# Editing a nanobody against an acyl carrier protein

The target, an acyl carrier protein from Nocardiopsaceae: MSQSTADQIDDVRNWILARNPERESLDNSEDLVENRLVDSLSFVEFIFTIEQASGKEIPMDDLNLDDLRTLGSIEKAYFTDSRRS

The starting nanobody: EVQLQASGGGLVQAGGSLRLSCAASGRTLKISIDAWFRQAPGKEREFVTAILYALGLFSYTDSVKGRFTISRDNAKNTVYLEMNSLKPEDTAVYYCATIDLSRETLQGYRVEFEYWGQGTQVTVSS

Here is the predicted structure of the unmutated complex.
């Protein structure tokens, strides 16, 4: 019930953790760019992962890194129904 | 169309430094990933480093981490590879390559380096 958004973001979290095997966990507030959990090579696959998990297309023309910087911001930007505002 | 020209290779002693350049001409890409690859004789081409300048993202293969630095000068439409503390095992032809991400969406896009330079030889003597 209250877990649907958290369950959807877990697909993104798990993808990041799978690529960073030294990590056991990833907080929604951790900066993915500053911690080098996403880089120039993984970027396109990272975008595909968010799109698959959220069911939304990410417009490359209007990309804002701040929306992609943490799992929290990703969840807010792509996993929140626009009707919730 | 994008054309890439790599230059700056040469012969250098181990421990030395070189700076490679990859000048791009033709169509200007709004967002791209620019990379360096290298191929030693008898070996597969391997990834060295990449930059997504627009978003401040980088990647380095482990064997060059701390020794090589990728950068981009947008005004000159040129990518650089600064190579320090060179080792004989860095001997290779170095290629630059680019992925064009200047699209409305990546949906259905096959991710691959579309544009390649000819390469520049780097030889590190012991």
């Amino acid at each position: 019930m209250s877990q649907s958004t958290a369950d959807q973001i877990d697909d993104v979290r798990n993808w990041i953790l799978a690529r960073n095997p030294e990590r056991e966990s990833l907080d929604n507030s951790e900066d993915l760019v500053e911690n080098r959990l996403v880089d120039s090579l993984s970027f396109v696959e990272f975008i595909f992962t968010i799109e698959q998990a959220s069911g939304k297309e990410i417009p490359m023309d209007d990309l804002n890194l701040d929306d992609l910087r943490t799992l929290g911001s990703i969840e807010k930007a792509y996993f929140t129904d626009s009707r919730r505002s | 169309e994008v054309q890439l020209q790599a230059s700056g290779g040469g012969l250098v002693q181990a421990g030395g430094s070189l700076r490679l350049s990859c000048a791009a001409s033709g169509r200007t890409l709004k967002i791209s990933i620019d990379a360096w690859f290298r191929q030693a004789p008898g070996k597969e081409r391997e990834f060295v480093t990449a930059i997504l300048y627009a978003l401040g993202l980088f990647s380095y293969t482990d064997s060059v981490k701390g020794r090589f630095t990728i950068s981009r000068d947008n005004a000159k439409n040129t990518v650089y590879l600064e190579m320090n503390s060179l080792k004989p095992e860095d001997t290779a032809v170095y290629y630059c390559a680019t992925i064009d991400l200047s699209r409305e969406t990546l949906q259905g896009y096959r991710v691959e380096f579309e544009y390649w330079g000819q390469g520049t030889q780097v030889t590190v003597s012991s």

Residues are numbered sequentially along each chain, not by an antibody scheme. The target site combines a polar loop, including D39 and S40, with hydrophobic side chains such as L41, F43, V44, F48 and M60. The binder's CDR2 covers the loop and F43, while its CDR3 lies against V44, F48 and M60.

All structures and binding outcomes here are computed, not measured. Each candidate is built from the best design so far, and its edits are kept only if it is predicted to bind better.

## 1. Edits in CDR2 and CDR3

With A50I, L101F and E104Y in place, the target is predicted to be engaged far worse than by the starting design. Binder A50 and E104 originally hydrogen-bond through their backbones to target S40 and M60. Larger side chains may crowd the interface, but no reliable pose emerges to show this.

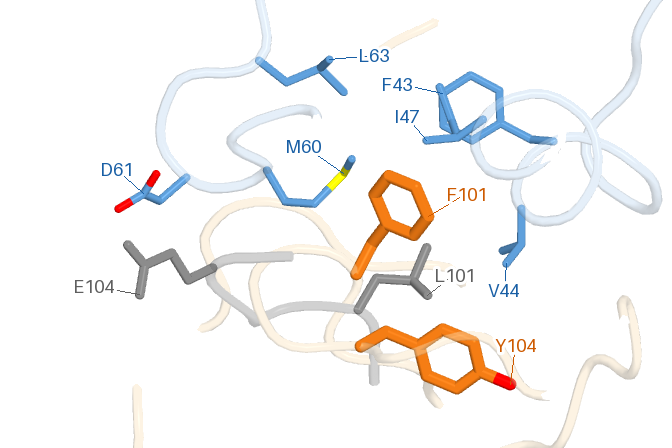
L101F and E104Y near target F43, V44 and M60, with old side chains gray, new ones orange and target residues blue. In every panel, a dashed line is a polar contact in that particular model; only those that persist from model to model count as bonds in the text.

## 2. Edits in CDR2 and CDR3

When you put F58Y, D100Q, T105V and L106I into the binder, predicted affinity rises. V105 rests against target V44, which threonine does not, and I106 trades target F48 for I47 while keeping V44 and M60. Y58 exchanges a backbone bond with target S40 for a hydrogen bond to R36; Q100 makes no steady contact. Replacing threonine's hydroxyl with a methyl plausibly suits this hydrophobic patch, though no edit is isolated. All four are carried forward.

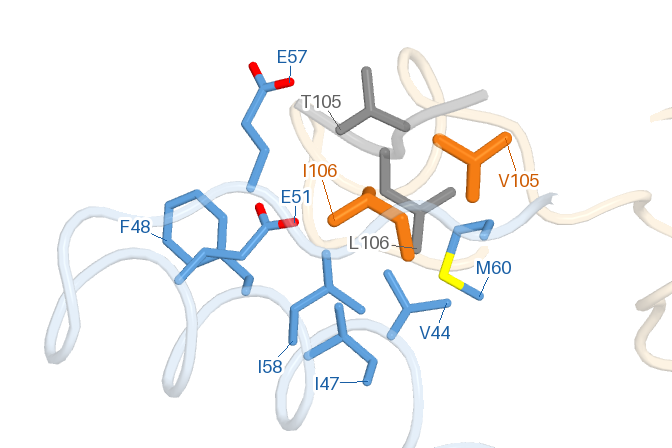
L106I and T105V beside target V44, I47, F48 and M60.

## 3. Edits in CDR2 and CDR3

The summary for L52N, L57K, L101V and V111I is a large predicted setback. All three replaced leucines touch target F43, and L57 also reaches target V33 and V38. Polar and charged substitutes probably suit these neighbours poorly, although the pose is too uncertain to tell.

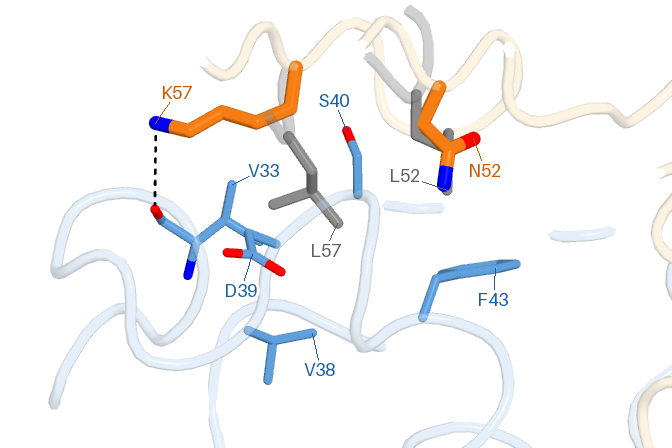
L57K and L52N near target V33, D39, S40 and F43.

## 4. Edits in CDR2 and CDR3

In the L52W, L55F and Q107I variant, the modelled bond with the target is much weaker than in the best design so far. Both new rings keep contact with target F43, and F55 adds target L63 and L68. However, binder S59 loses hydrogen bonds to target D39 and the S40 backbone, suggesting that the added bulk displaces CDR2.

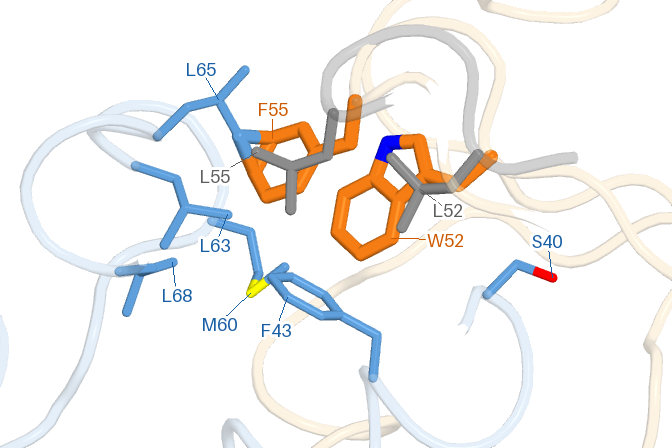
L55F and L52W among target F43, L63, L65 and L68.

## 5. Edits in CDR1 and CDR3

Provided I31Y, G108S and Y109G are present, the binder's hold is predicted to tighten. Y31 spans target M60 and L63, where isoleucine reaches only L63. G109 gives up tyrosine's packing against target F48, and S108 has no steady contact. Binder A50 and L55 gain target L41 and L63, respectively. The ring at 31 may cover the hydrophobic surface more fully, but credit belongs to the set, which is carried forward.

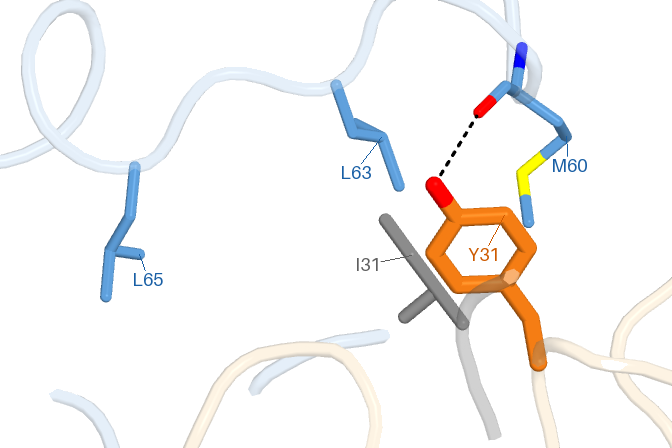
I31Y beside target M60, L63 and L65.

## 6. Edits in CDR2

Between the best design so far and the L52V, Y58R and S59D variant, the better predicted binder is the former. Binder S59 hydrogen-bonds to target D39, S40 and L41. Aspartate keeps only bonds to S40 and puts a negative charge beside D39, a likely source of repulsion. V52 still meets target F43, while R58 only grazes S40.

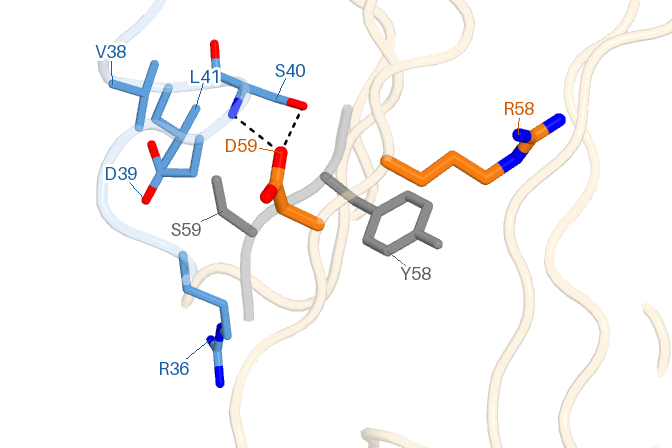
S59D and Y58R at target R36, D39, S40 and L41.

## 7. Edits in CDR2 and CDR3

With L55A, Y58R, S59I and L101I in place, modelled engagement is far worse. No trustworthy pose results. Isoleucine lacks the hydroxyl that S59 offers the target loop, and alanine is probably too short to replace L55 against target F43 and L63.

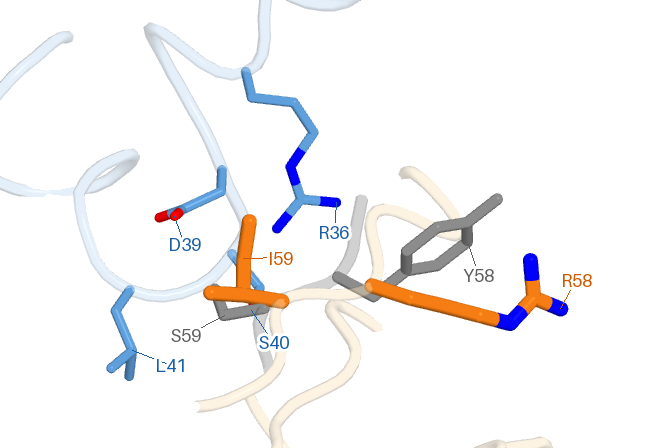
S59I and Y58R laid onto the earlier design's pose, near target R36, D39 and S40.

## 8. Edits in CDR2 and CDR3

When you introduce I51Q, V105E and Q107V, predicted affinity falls. Positions 51 and 107 remain marginal to the interface. E105 only brushes target V44, and binder I106 loses that contact too, consistent with a charge being unwelcome on this nonpolar surface.

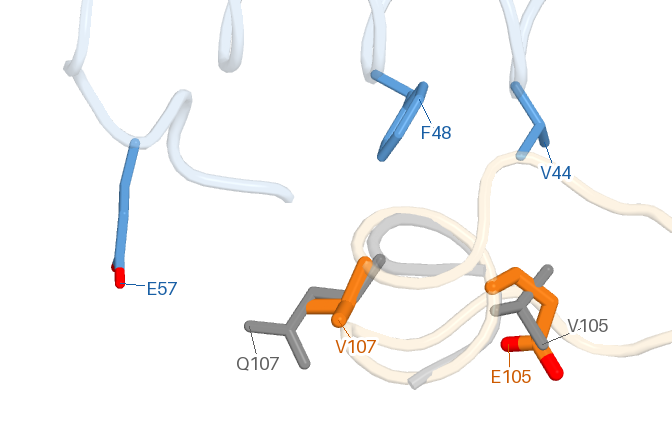
V105E and Q107V near target V44, F48 and E57.

## 9. Edits in CDR2 and CDR3

For Y58R, S59T, L101Q and R103P, the prediction is a large setback. Proline removes the salt bridge from binder R103 to target E51, and glutamine puts a polar group where L101 meets target M60. Either could matter, but the candidate cannot be placed reliably.

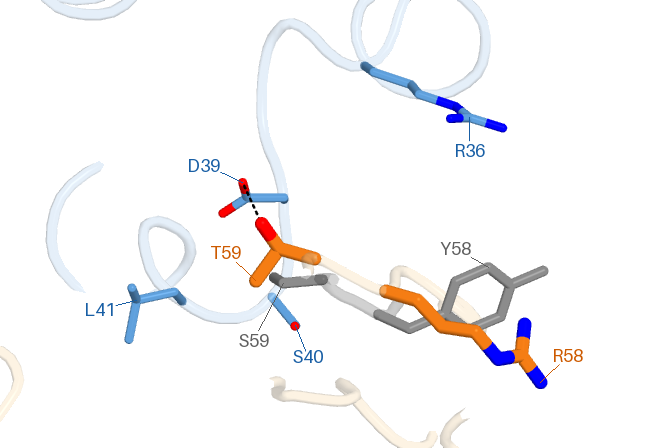
S59T and Y58R near target R36, D39, S40 and L41.

## 10. Edits in CDR1, CDR2 and CDR3

In the Y31A, L57I, L101F and I106Y variant, predicted binding is much weaker. Binder Y31, L101 and I106 all converge on target M60. Removing one ring and adding two may spoil that fit, though there is no dependable pose to inspect.

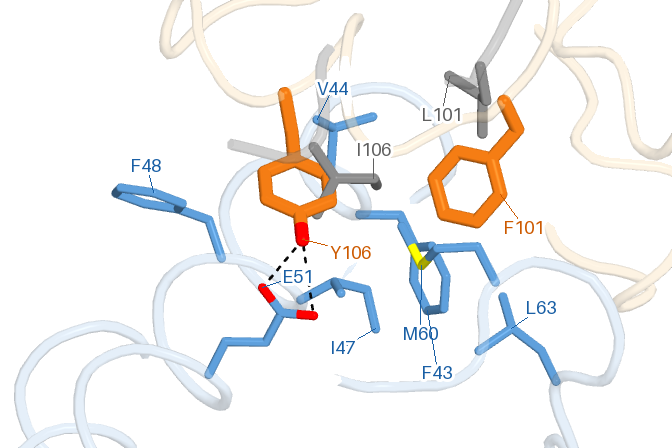
I106Y and L101F near target V44, I47, F48 and M60.

## 11. Edits in CDR2 and CDR3

Provided L52T, S59I, I106S and G109L are present, the modelled hold loosens sharply. I59 makes none of serine's hydrogen bonds, S106 loses target I47 and M60, and T52 leaves target F43 to bond with S40. L109 gains target F48, evidently too little compensation.

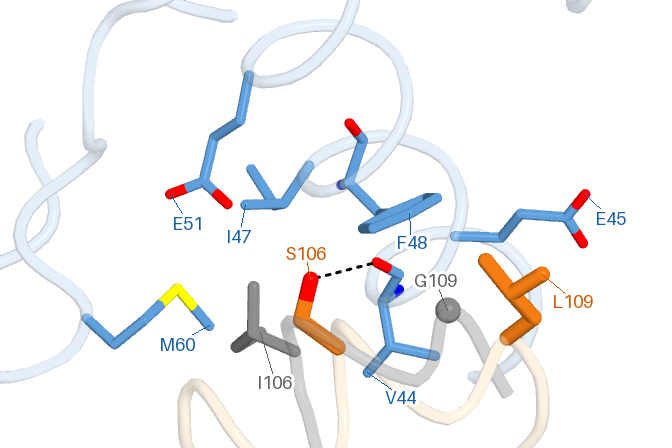
I106S and G109L beside target V44, I47, F48 and M60.

## 12. Edits in CDR1 and CDR2

Between the best design so far and the Y31F, L52N, Y58H and S59K variant, the former is by far the better predicted binder. K59 forms a salt bridge with target D39 but loses serine's bonds to S40 and L41. N52 leaves target F43, and F31 only skims target M60. Complementary charge alone does not appear to replace a close fit.

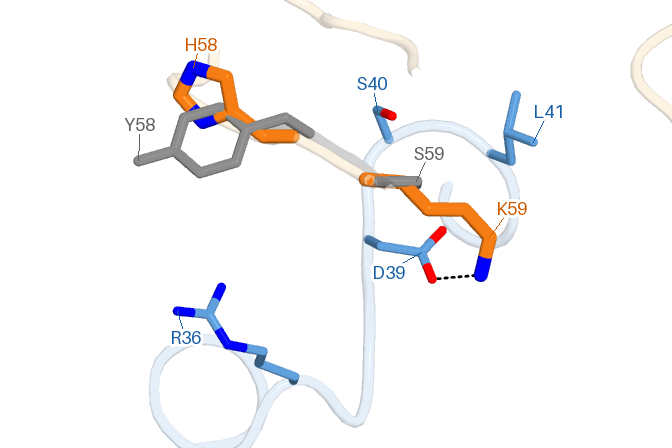
S59K and Y58H at target R36, D39, S40 and L41.

## 13. Edits in CDR1 and CDR2

With Y31L, A50I and I51T in place, predicted engagement is far worse. L31 scarcely reaches target M60 and L63. I50 presses against target S40, while the unedited binder S59 loses its bonds to S40 and L41. Bulk at 50 may therefore push the loop away.

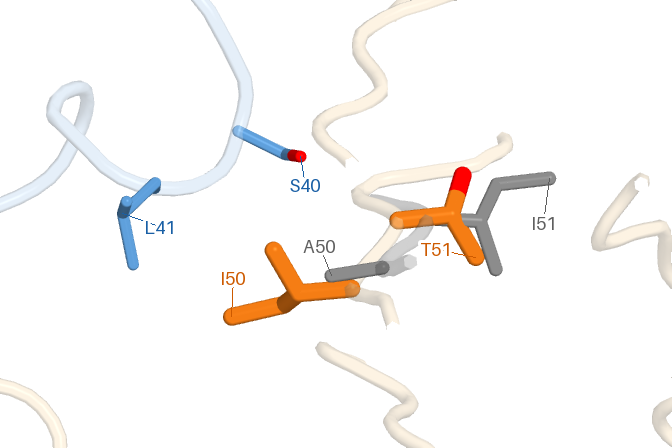
A50I and I51T beside target S40 and L41.

## 14. Edits in CDR1, CDR2 and CDR3

When you add L29S, Y53F, Y58F and G109Y, computed affinity falls. Positions 29, 53 and 58 contribute little contact before or after, and the restored Y109 lies against target E45 and F48. The contacts do not explain the decline.

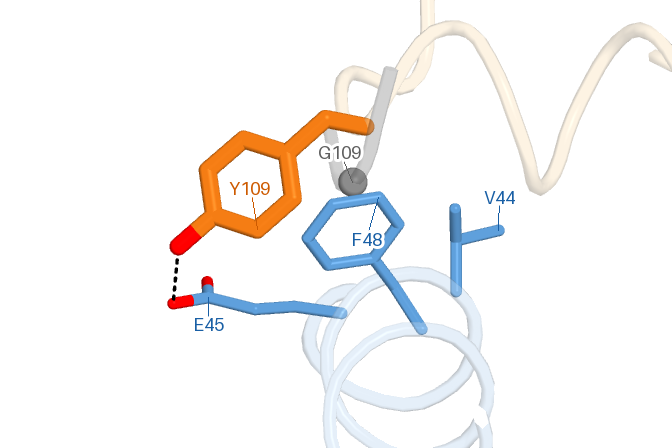
G109Y near target V44, E45 and F48.

## 15. Edits in CDR1, CDR2 and CDR3

Y31F, Y53D and S102T amount to a roughly neutral predicted change and are not kept. F31 retains target M60 but loses L63, and binder L101 slips off M60. D53 and T102 make no steady contact. The hydroxyl of Y31 thus seems dispensable here.

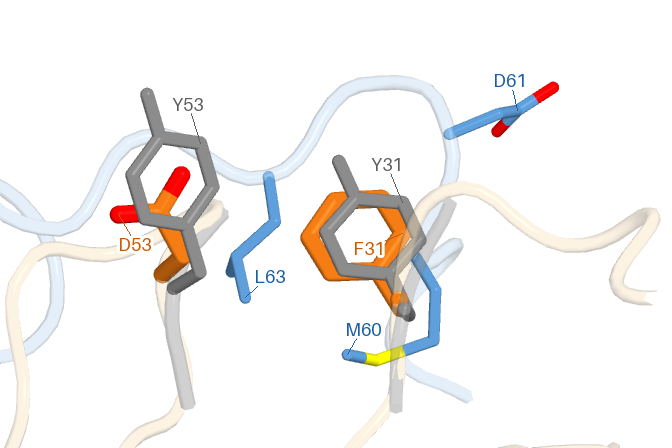
Y31F and Y53D with target M60, D61 and L63.

## 16. Edits in CDR2 and CDR3

In the S59P, I106T and V111P variant, the predicted bond is much weaker, and the pose is unresolved. Proline has neither serine's hydroxyl nor its backbone NH to offer the target loop. The other edits alter two hydrophobic partners of target V44.

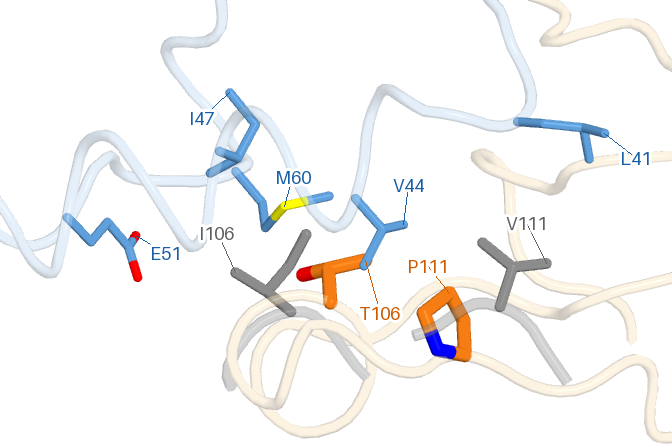
I106T and V111P laid onto the earlier design's pose, near target L41, V44 and I47.

## 17. Edits in CDR1, CDR2 and CDR3

Provided Y31S, S59T and F113Y are present, the hold is expected to loosen greatly. T59 preserves serine's hydrogen bonds, but S31 loses target M60 and L63, and both Y113 and binder A50 lose target L41. The polar network apparently needs hydrophobic support.

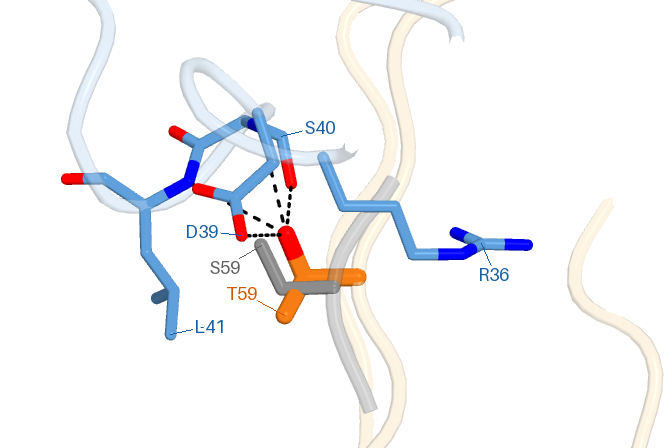
S59T at target D39, S40 and L41.

## 18. Edits in CDR2 and CDR3

Between the best design so far and the Y58H, L101S and I106V variant, the prediction strongly favors the former. S101 abandons target M60, and V106 trades target I47 and M60 for F48. Binder L57 also loses target F43, so shortening these CDR3 side chains may shift the wider interface.

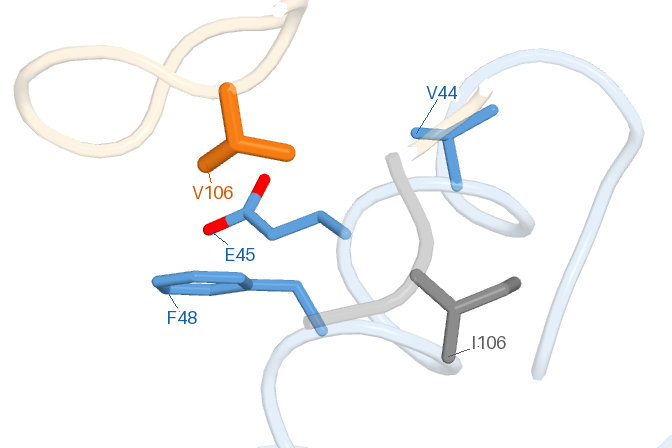
I106V near target V44, E45 and F48, with the old binder laid onto the new pose.

## 19. Edits in CDR1, CDR2 and CDR3

With Y31S, Y58F and V111I in place, predicted engagement is worse. F58 regains a backbone bond with target S40, and I111 reaches target L41, but binder A50 and F113 lose L41. S31 only grazes target M60, again suggesting that a small residue leaves this surface uncovered.

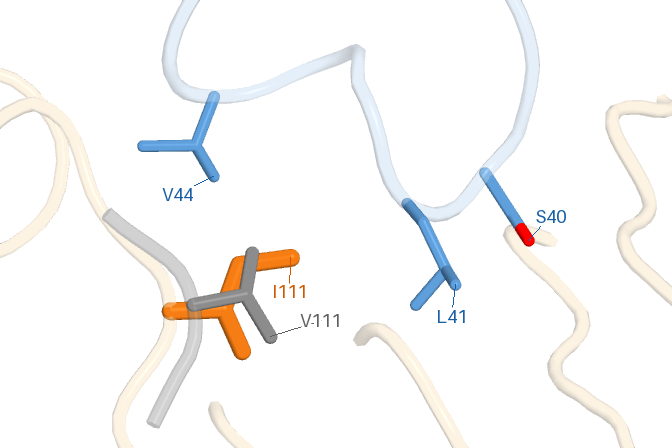
V111I beside target S40, L41 and V44.

## What this target wants from a binder

The best design overall is candidate 5, combining I31Y, F58Y, D100Q, T105V, L106I, G108S and Y109G. It is predicted to bind better than the start, with moderate confidence in its interface.

Its sequence: EVQLQASGGGLVQAGGSLRLSCAASGRTLKYSIDAWFRQAPGKEREFVTAILYALGLYSYTDSVKGRFTISRDNAKNTVYLEMNSLKPEDTAVYYCATIQLSREVIQSGRVEFEYWGQGTQVTVSS

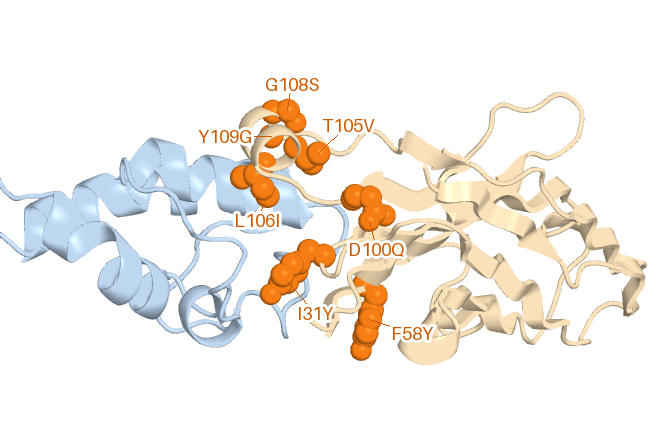
The final complex, with the target pale blue, the binder pale orange and side chains that differ from the start as orange spheres.

Because every candidate combines edits, preferences at single positions are inferences. The predictions favor a small hydrogen-bonding residue, serine, at binder position 59 against target D39, S40 and L41, with alanine at 50 leaving it room. Around this anchor they favor hydrophobic cover: leucines at 52, 55 and 57 for target F43, and phenylalanines at 47 and 113 for target L41.

Across target V44, I47 and M60, they favor aliphatic binder residues L101, V105, I106 and V111, with an aromatic ring at 31 over M60. Binder R103 supplies a positive charge for target E51.

The predictions disfavor polar or charged replacements on the hydrophobic patches, small residues at 31, extra bulk in CDR2, and new contacts gained at the expense of the hydrogen bonds made by binder S59.